# Editing a minibinder against the PTS system glucose-specific EIIA component

The target was the PTS EIIA type-1 domain of the PTS system glucose-specific EIIA component from Oceanobacillus iheyensis.

Target sequence: DPVFAQKMMGEGVAVKPANGEVISPVDGEVKLVFQTKHAIIVEAENNAEILIHIGLDTVNLEGEGFTAHVKDGDIVKVGDKLMSFDIATIEEKATSSITPIIISN

Starting binder sequence: SAVERMARIFLTMVDMALKGVKDPEERKERYAFLRRMAIDGFTELFPEFMRVMKKKHGVEPKPELIEAFKKKKITEELLDDFIELLRKLLQ

Backbone model:
């Protein structure tokens, strides 16, 4: 839903994952899987750094409901599964499952 | 380092969120988003942030900022301070 991105972030993209899976949008390298698994940073082949931040206020879940499928240093391709999460847990205990995607070059 | 990487990403986020915003209520909403993202992005990286700032610049964050990340609650004023420290981190 693009309306969220413009209202809350200005420019940018946010998605609402339909099935609790987060896939890589790029070919690249996993640079950081946060300990609480609410976010992942991937570096694309063109050196862009991409943060995928799952949900809002999700650091407070301390990993509950998240499963990482990759680790720091893994090489990934577009479409590779990065993280799974329980949508119901996030919608109940966090603010939203809306997932900002931030690209920094 | 992880903290420098997150700093670059967050400062990009700040520029995106605040670019061209003149309405005070809209700016307040953008700050609310940035305050949330700062906590989510830097809570686990804050010890590294402190180590790198001291090593590179001899700077320690004020106690109120340290407490904000311990409590996972940051004010607009403290966020502005943190943003300036992140800019310095990347120098």
């Amino acid at each position: 839903d693009p309306v969220f991105a413009q209202k809350m972030m200005g420019e940018g993209v946010a998605v609402k994952p339909a099935n609790g899976e987060v896939i890589s949008p790029v070919d690249g390298e996993v640079k950081l899987v946060f300990q609480t698994k609410h976010a992942i940073i991937v570096e694309a082949e063109n050196n862009a750094e991409i943060l995928i931040h799952i949900g809002l206020d999700t650091v407070n879940l301390e990993g509950e409901g998240f499963t990482a499928h990759v680790k720091d240093g893994d090489i990934v391709k577009v479409g590779d599964k990065l993280m799974s999460f329980d949508i119901a847990t996030i919608e109940e205990k966090a603010t939203s499952s809306i997932t900002p995607i931030i690209i920094s070059n | 380092s992880a903290v420098e990487r997150m700093a670059r990403i967050f400062l990009t986020m700040v520029d995106m969120a605040l670019k061209g915003v003149k309405d005070p209520e809209e700016r307040k909403e953008r700050y609310a988003f940035l305050r949330r993202m700062a906590i989510d992005g830097f809570t686990e990286l804050f010890p590294e942030f402190m180590r790198v700032m001291k090593k590179k610049h001899g700077v320690e964050p004020k106690p109120e900022l340290i407490e904000a990340f311990k409590k996972k609650k940051i004010t607009e004023e403290l966020l502005d301070d943190f943003i300036e420290l992140l800019r310095k981190l990347l120098q």

All structures and outcomes here were predicted by computation, and none was measured.

## Trial 1: R36H/K72R

R36H/K72R was predicted to boost binding over the starting design. In binder helix 2, Arg36 had formed a salt bridge with target Asp57; His36 hydrogen-bonded to it instead and also rested against target Leu56. In a binder loop, Arg72 kept the salt bridge that lysine had made with target Glu62 and added a hydrogen bond to target Asn60, as arginine's broad guanidinium group allows. Either edit may have brought the gain, and both were kept in the working design.

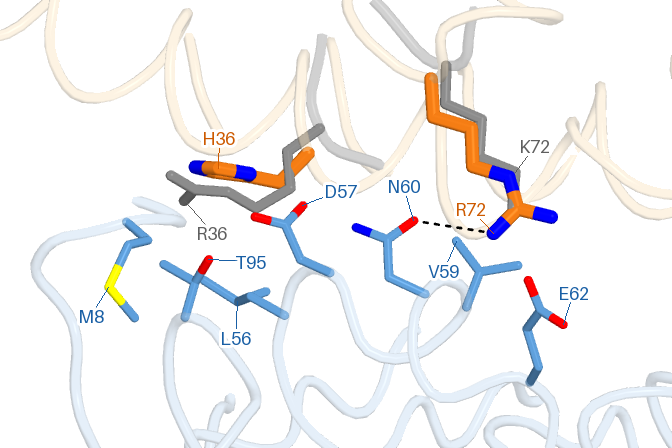
R36H/K72R near target Leu56, Asp57, Asn60 and Glu62, with old side chains in gray, new ones in orange and target residues in blue. In every panel, a dashed line is a polar contact in that particular model; some don't hold up in repeat predictions, and the text doesn't count them.

## Trial 2: R8H

R8H ranked lower than the working design. Arg8, in binder helix 1, had formed a salt bridge with target Glu49, whereas His8 hydrogen-bonded to target Ser104. Histidine is shorter and mostly uncharged, and its new bond probably could not make up for the lost charge pair. Arg8 stayed.

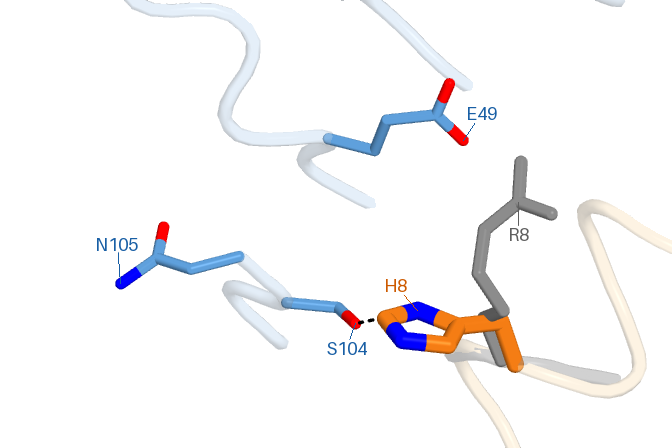
R8H with target Glu49, Ser104 and Asn105.

## Trial 3: A17V

With A17V, the design ranked higher. Ala17, late in binder helix 1, had only grazed target Met8 and Met9, while Val17 packed against Met9. The larger nonpolar side chain probably fitted this methionine patch more snugly. Binder Met16 also gained contact with target Gly12, and binder Glu29 with target Met8. The edit was carried forward.

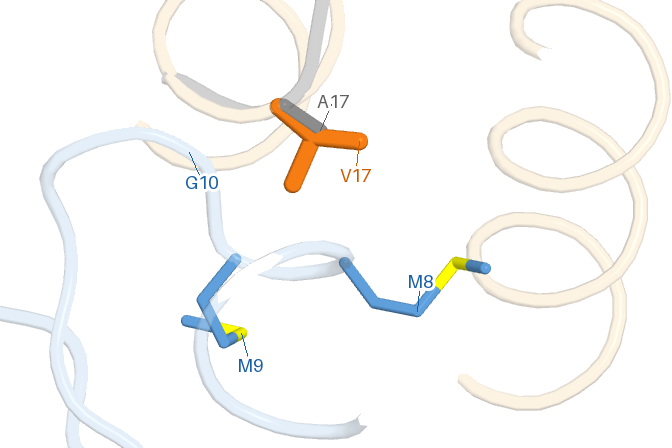
A17V beside target Met8, Met9 and Gly10.

## Trial 4: D40Y

D40Y was predicted to diminish binding greatly. Asp40, in binder helix 2, had hydrogen-bonded to target His53 and the backbone of target Asp57 and Thr58, and through its own backbone to target His38. The variant could not be placed reliably on the target, so its contacts were unknown. A bulky ring probably did not fit where a small carboxylate had accepted closely spaced hydrogen bonds. The edit was dropped.

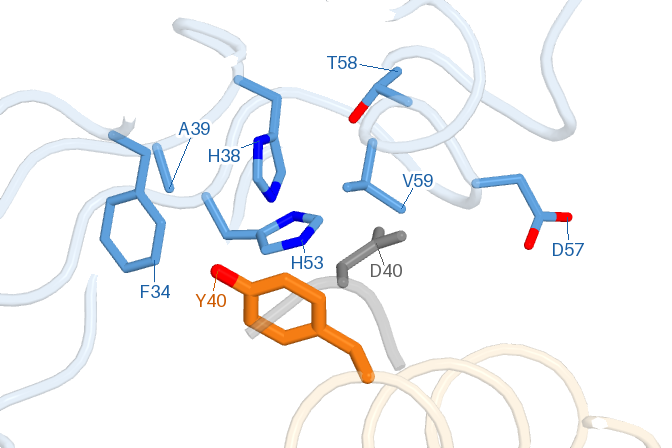
D40Y among target His38, His53, Asp57, Thr58 and Val59.

## Trial 5: K19N

K19N left predicted binding about the same. In the binder loop after helix 1, lysine and asparagine alike only brushed target Glu11, which suggested that the charge contributed little in this design. The working design kept Lys19.

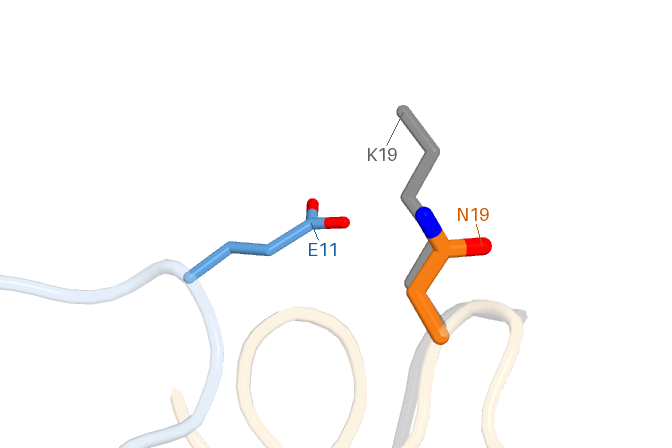
K19N next to target Glu11.

## Trial 6: I9N/R72N

I9N/R72N ranked far lower and gave no dependable model of the complex. Ile9, in binder helix 1, had nestled against target Ile41, Glu49, Leu51 and Ile102, a largely hydrophobic surface that would be expected to suit a polar amide poorly. Asparagine at binder position 72 also removed the charge that had paired with target Glu62. The two effects could not be separated, and neither edit was kept.

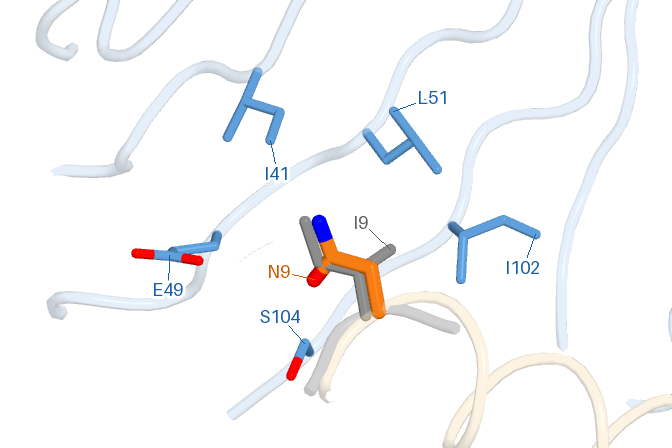
I9N with target Ile41, Glu49, Leu51 and Ile102.

## Trial 7: K19N/L45T

Together, K19N/L45T were predicted to diminish binding sharply. Since K19N alone had been neutral, the loss pointed to L45T in binder helix 2, or to the combination. Leu45 had only skimmed target Phe34, and neither new residue held a stable target contact, so the local contacts did not explain so large a drop. Threonine favors helices less than leucine and may have unsettled the binder, whose helix 1 lost some packing on target Glu49, Leu51 and Ser104. Both edits were discarded.

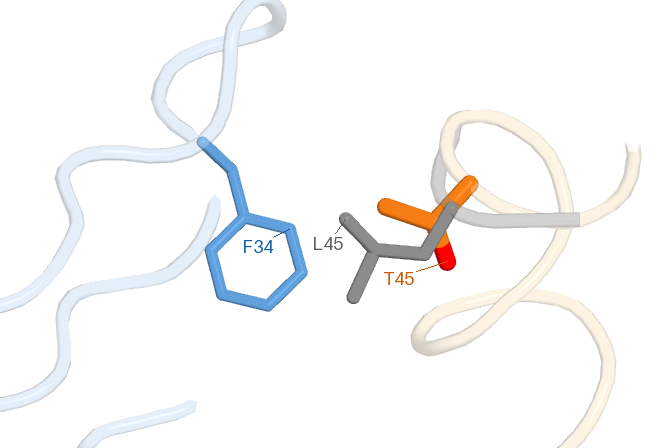
L45T near target Phe34.

## Trial 8: F33L/G41A

The F33L/G41A variant ranked far lower, and its position on the target was uncertain. Phe33, in binder helix 2, had spanned target Met8, Met9, Leu56 and Pro100, a nonpolar patch that the smaller leucine might cover less well. Further along that helix, Gly41 had made only glancing contact with target Phe34. Loss of the ring was a plausible cause, though neither edit was tried alone. The working design was unchanged.

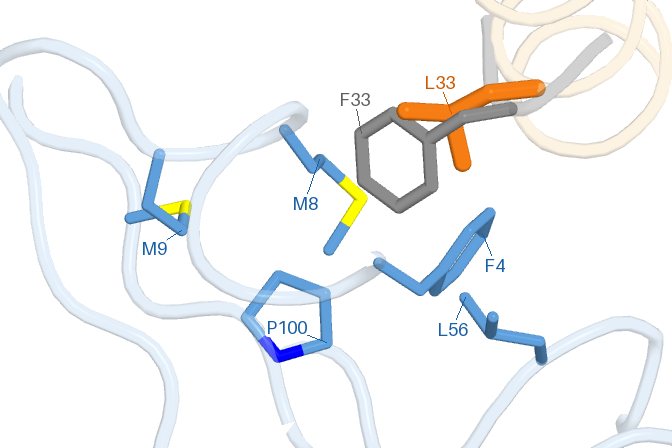
F33L among target Met8, Met9, Leu56 and Pro100.

## Trial 9: I9M/E44S

I9M/E44S was predicted to diminish binding by a wide margin. Methionine at binder position 9 still touched target Glu49, Leu51 and Ile102, but left target Ile41 and reached Ile50 and Ser104. Meanwhile, binder Thr12 lost its hydrogen bond to that serine.

In binder helix 2, Glu44 had lain against target Phe34 and Gln35 and hydrogen-bonded to the Gln35 backbone; the shorter Ser44 hardly reached either. That lost reach, a poorer fit of flexible methionine, or both may have been responsible. Neither edit was retained.

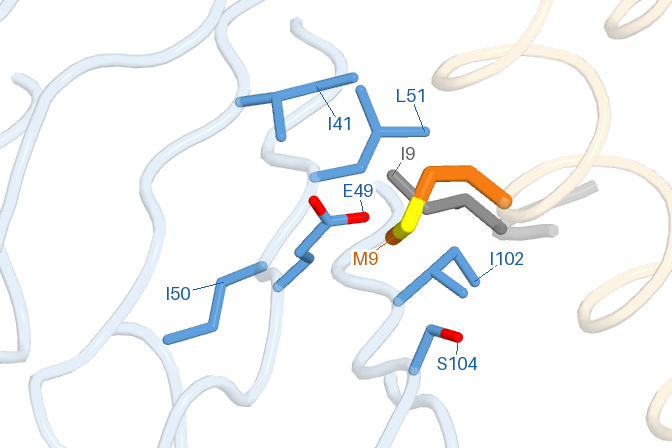
I9M with target Ile41, Glu49, Ile50, Leu51, Ile102 and Ser104.

## Trial 10: H36R/M37F

With H36R/M37F, the design ranked far lower. Restoring binder Arg36 brought back the salt bridge to target Asp57 in place of histidine's hydrogen bond and packing. Next to it, binder Met37 had touched target His53 and Pro100, while Phe37 touched His53 and Leu51. The rigid ring may have suited this site less than a flexible chain, although the reversal at position 36 could also have contributed. His36 and Met37 stayed.

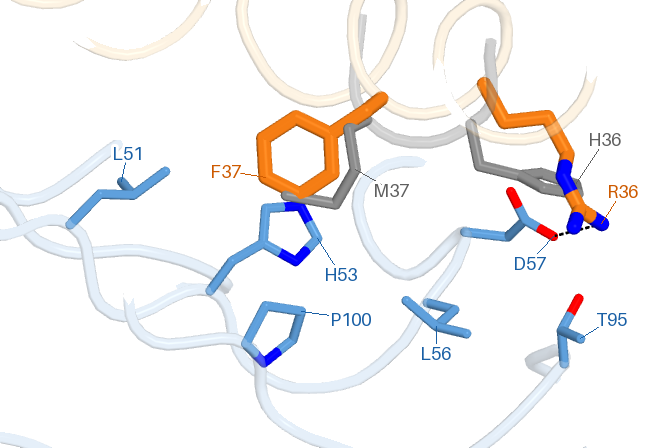
H36R/M37F near target Leu51, His53, Asp57 and Pro100.

## Trial 11: R30M

R30M ranked about level with the working design. Arg30, in binder helix 2, had hydrogen-bonded to the backbone of target Lys7 and leaned on target Met8. Met30 instead lay against target Val3, Phe4 and Lys7, so new nonpolar contact may have roughly offset what was lost. The edit was not adopted.

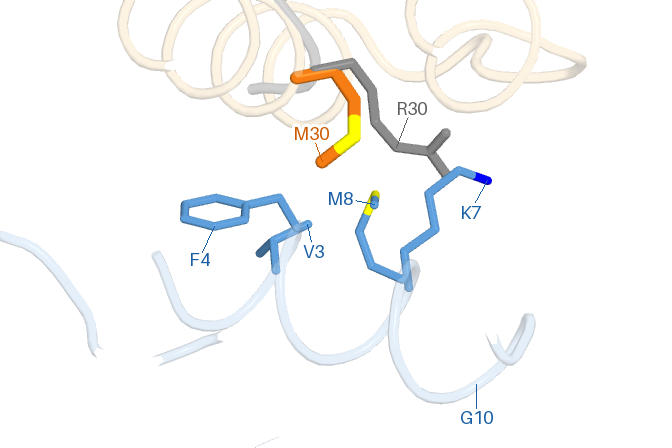
R30M with target Val3, Phe4, Lys7 and Met8.

## Trial 12: A2N

A2N was predicted to boost binding slightly. At the start of binder helix 1, Ala2 had scarcely reached target Leu32, whereas the longer Asn2 packed against it. Binder Arg5 lost its packing on target Ile41, as did binder Thr12 on target Ser104, which may have limited the gain. Asn2 joined the working design.

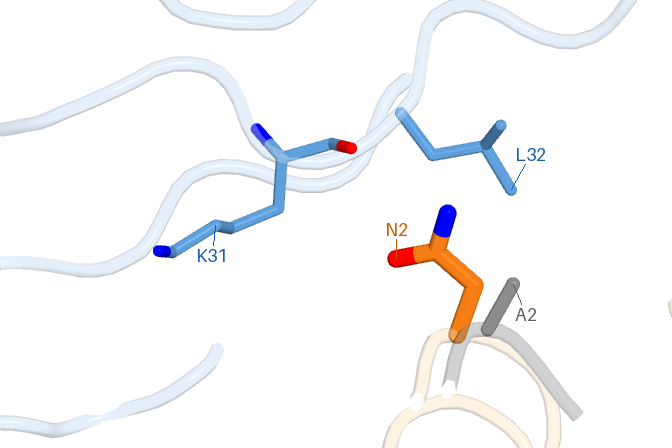
A2N beside target Lys31 and Leu32.

## Trial 13: G41T/D81E

G41T/D81E ranked higher. In binder helix 2, Thr41 lightly touched target Phe34, Leu51 and His53, where glycine had grazed only Phe34. Position 81, in binder helix 4, had no lasting target contact with either side chain. Binder Arg5 and Thr12 regained the packing lost in the previous trial. Threonine may have filled a small gap, and glutamate favors helices more than aspartate, but neither effect was isolated. Both edits were carried forward.

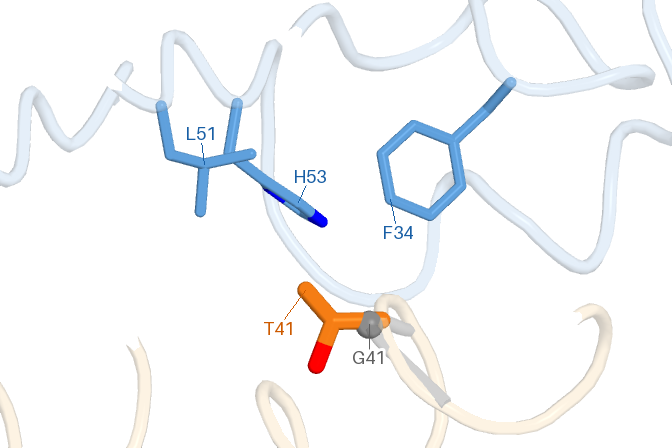
G41T with target Phe34, Leu51 and His53.

## Trial 14: V17M/D40S

V17M/D40S was predicted to diminish binding. Binder Met17 lost the contact that valine had made with target Met9. Binder Ser40 hydrogen-bonded to target His38 and His53, but no longer to the backbone of target Asp57 and Thr58. The salt bridge from binder Arg5 to target Glu49 also disappeared. Any relief from removing a negative charge near target Asp57 was apparently outweighed, though the share of each edit was unknown. Neither was kept.

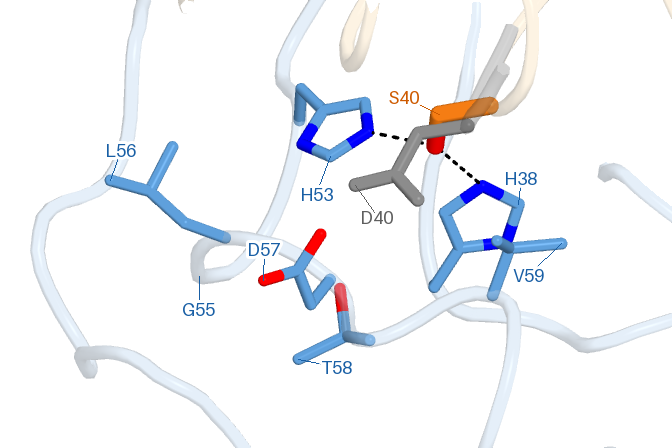
D40S among target His38, His53, Asp57, Thr58 and Val59.

## Final design: A2N/A17V/R36H/G41T/K72R/D81E

The working design from trial 13 was the best overall. It ranked far higher than the start, and its interface was predicted with confidence.

Final binder sequence: SNVERMARIFLTMVDMVLKGVKDPEERKERYAFLRHMAIDTFTELFPEFMRVMKKKHGVEPKPELIEAFKKRKITEELLDEFIELLRKLLQ

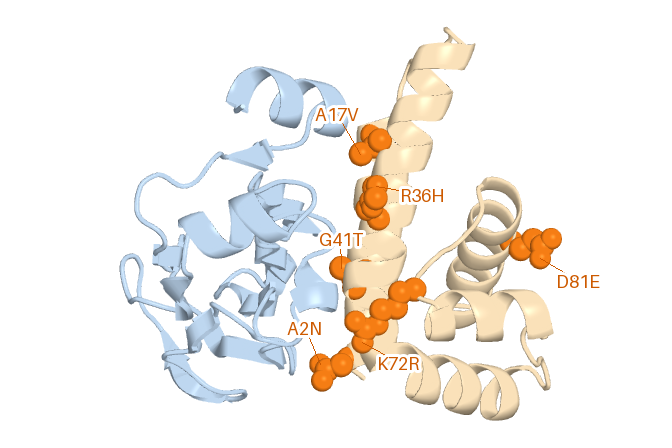
The whole final complex, with the target in pale blue, the binder in pale orange and side chains that differ from the start as orange spheres.

## What the predictions favored for this target

Binder helices 1 and 2 carried most of the interface. The predictions favored well-fitted nonpolar side chains there: Ile9 against target Ile41, Leu51 and Ile102; Val17 against target Met9; Phe33 across target Met8, Met9, Leu56 and Pro100; and Met37 against target His53 and Pro100.

Among the binder's polar residues, they favored a compact hydrogen-bond acceptor, Asp40, facing target His53 and the nearby backbone, and a long positive side chain, Arg8, facing target Glu49. Asn2 helped slightly. Support for binder His36 by target Asp57, Glu44 by target Gln35, Arg72 by target Asn60, and binder Thr41 and Glu81 came only from paired edits. Binder positions 19 and 30 tolerated the replacements tried when these were made alone.

The predictions argued against a bulky ring at binder position 40, histidine at 8 and probably threonine in place of Leu45. Less certainly, because the edits came in pairs, they disfavored asparagine or methionine at 9, methionine at 17, leucine at 33, phenylalanine at 37, and shorter, uncharged side chains at 40, 44 and 72.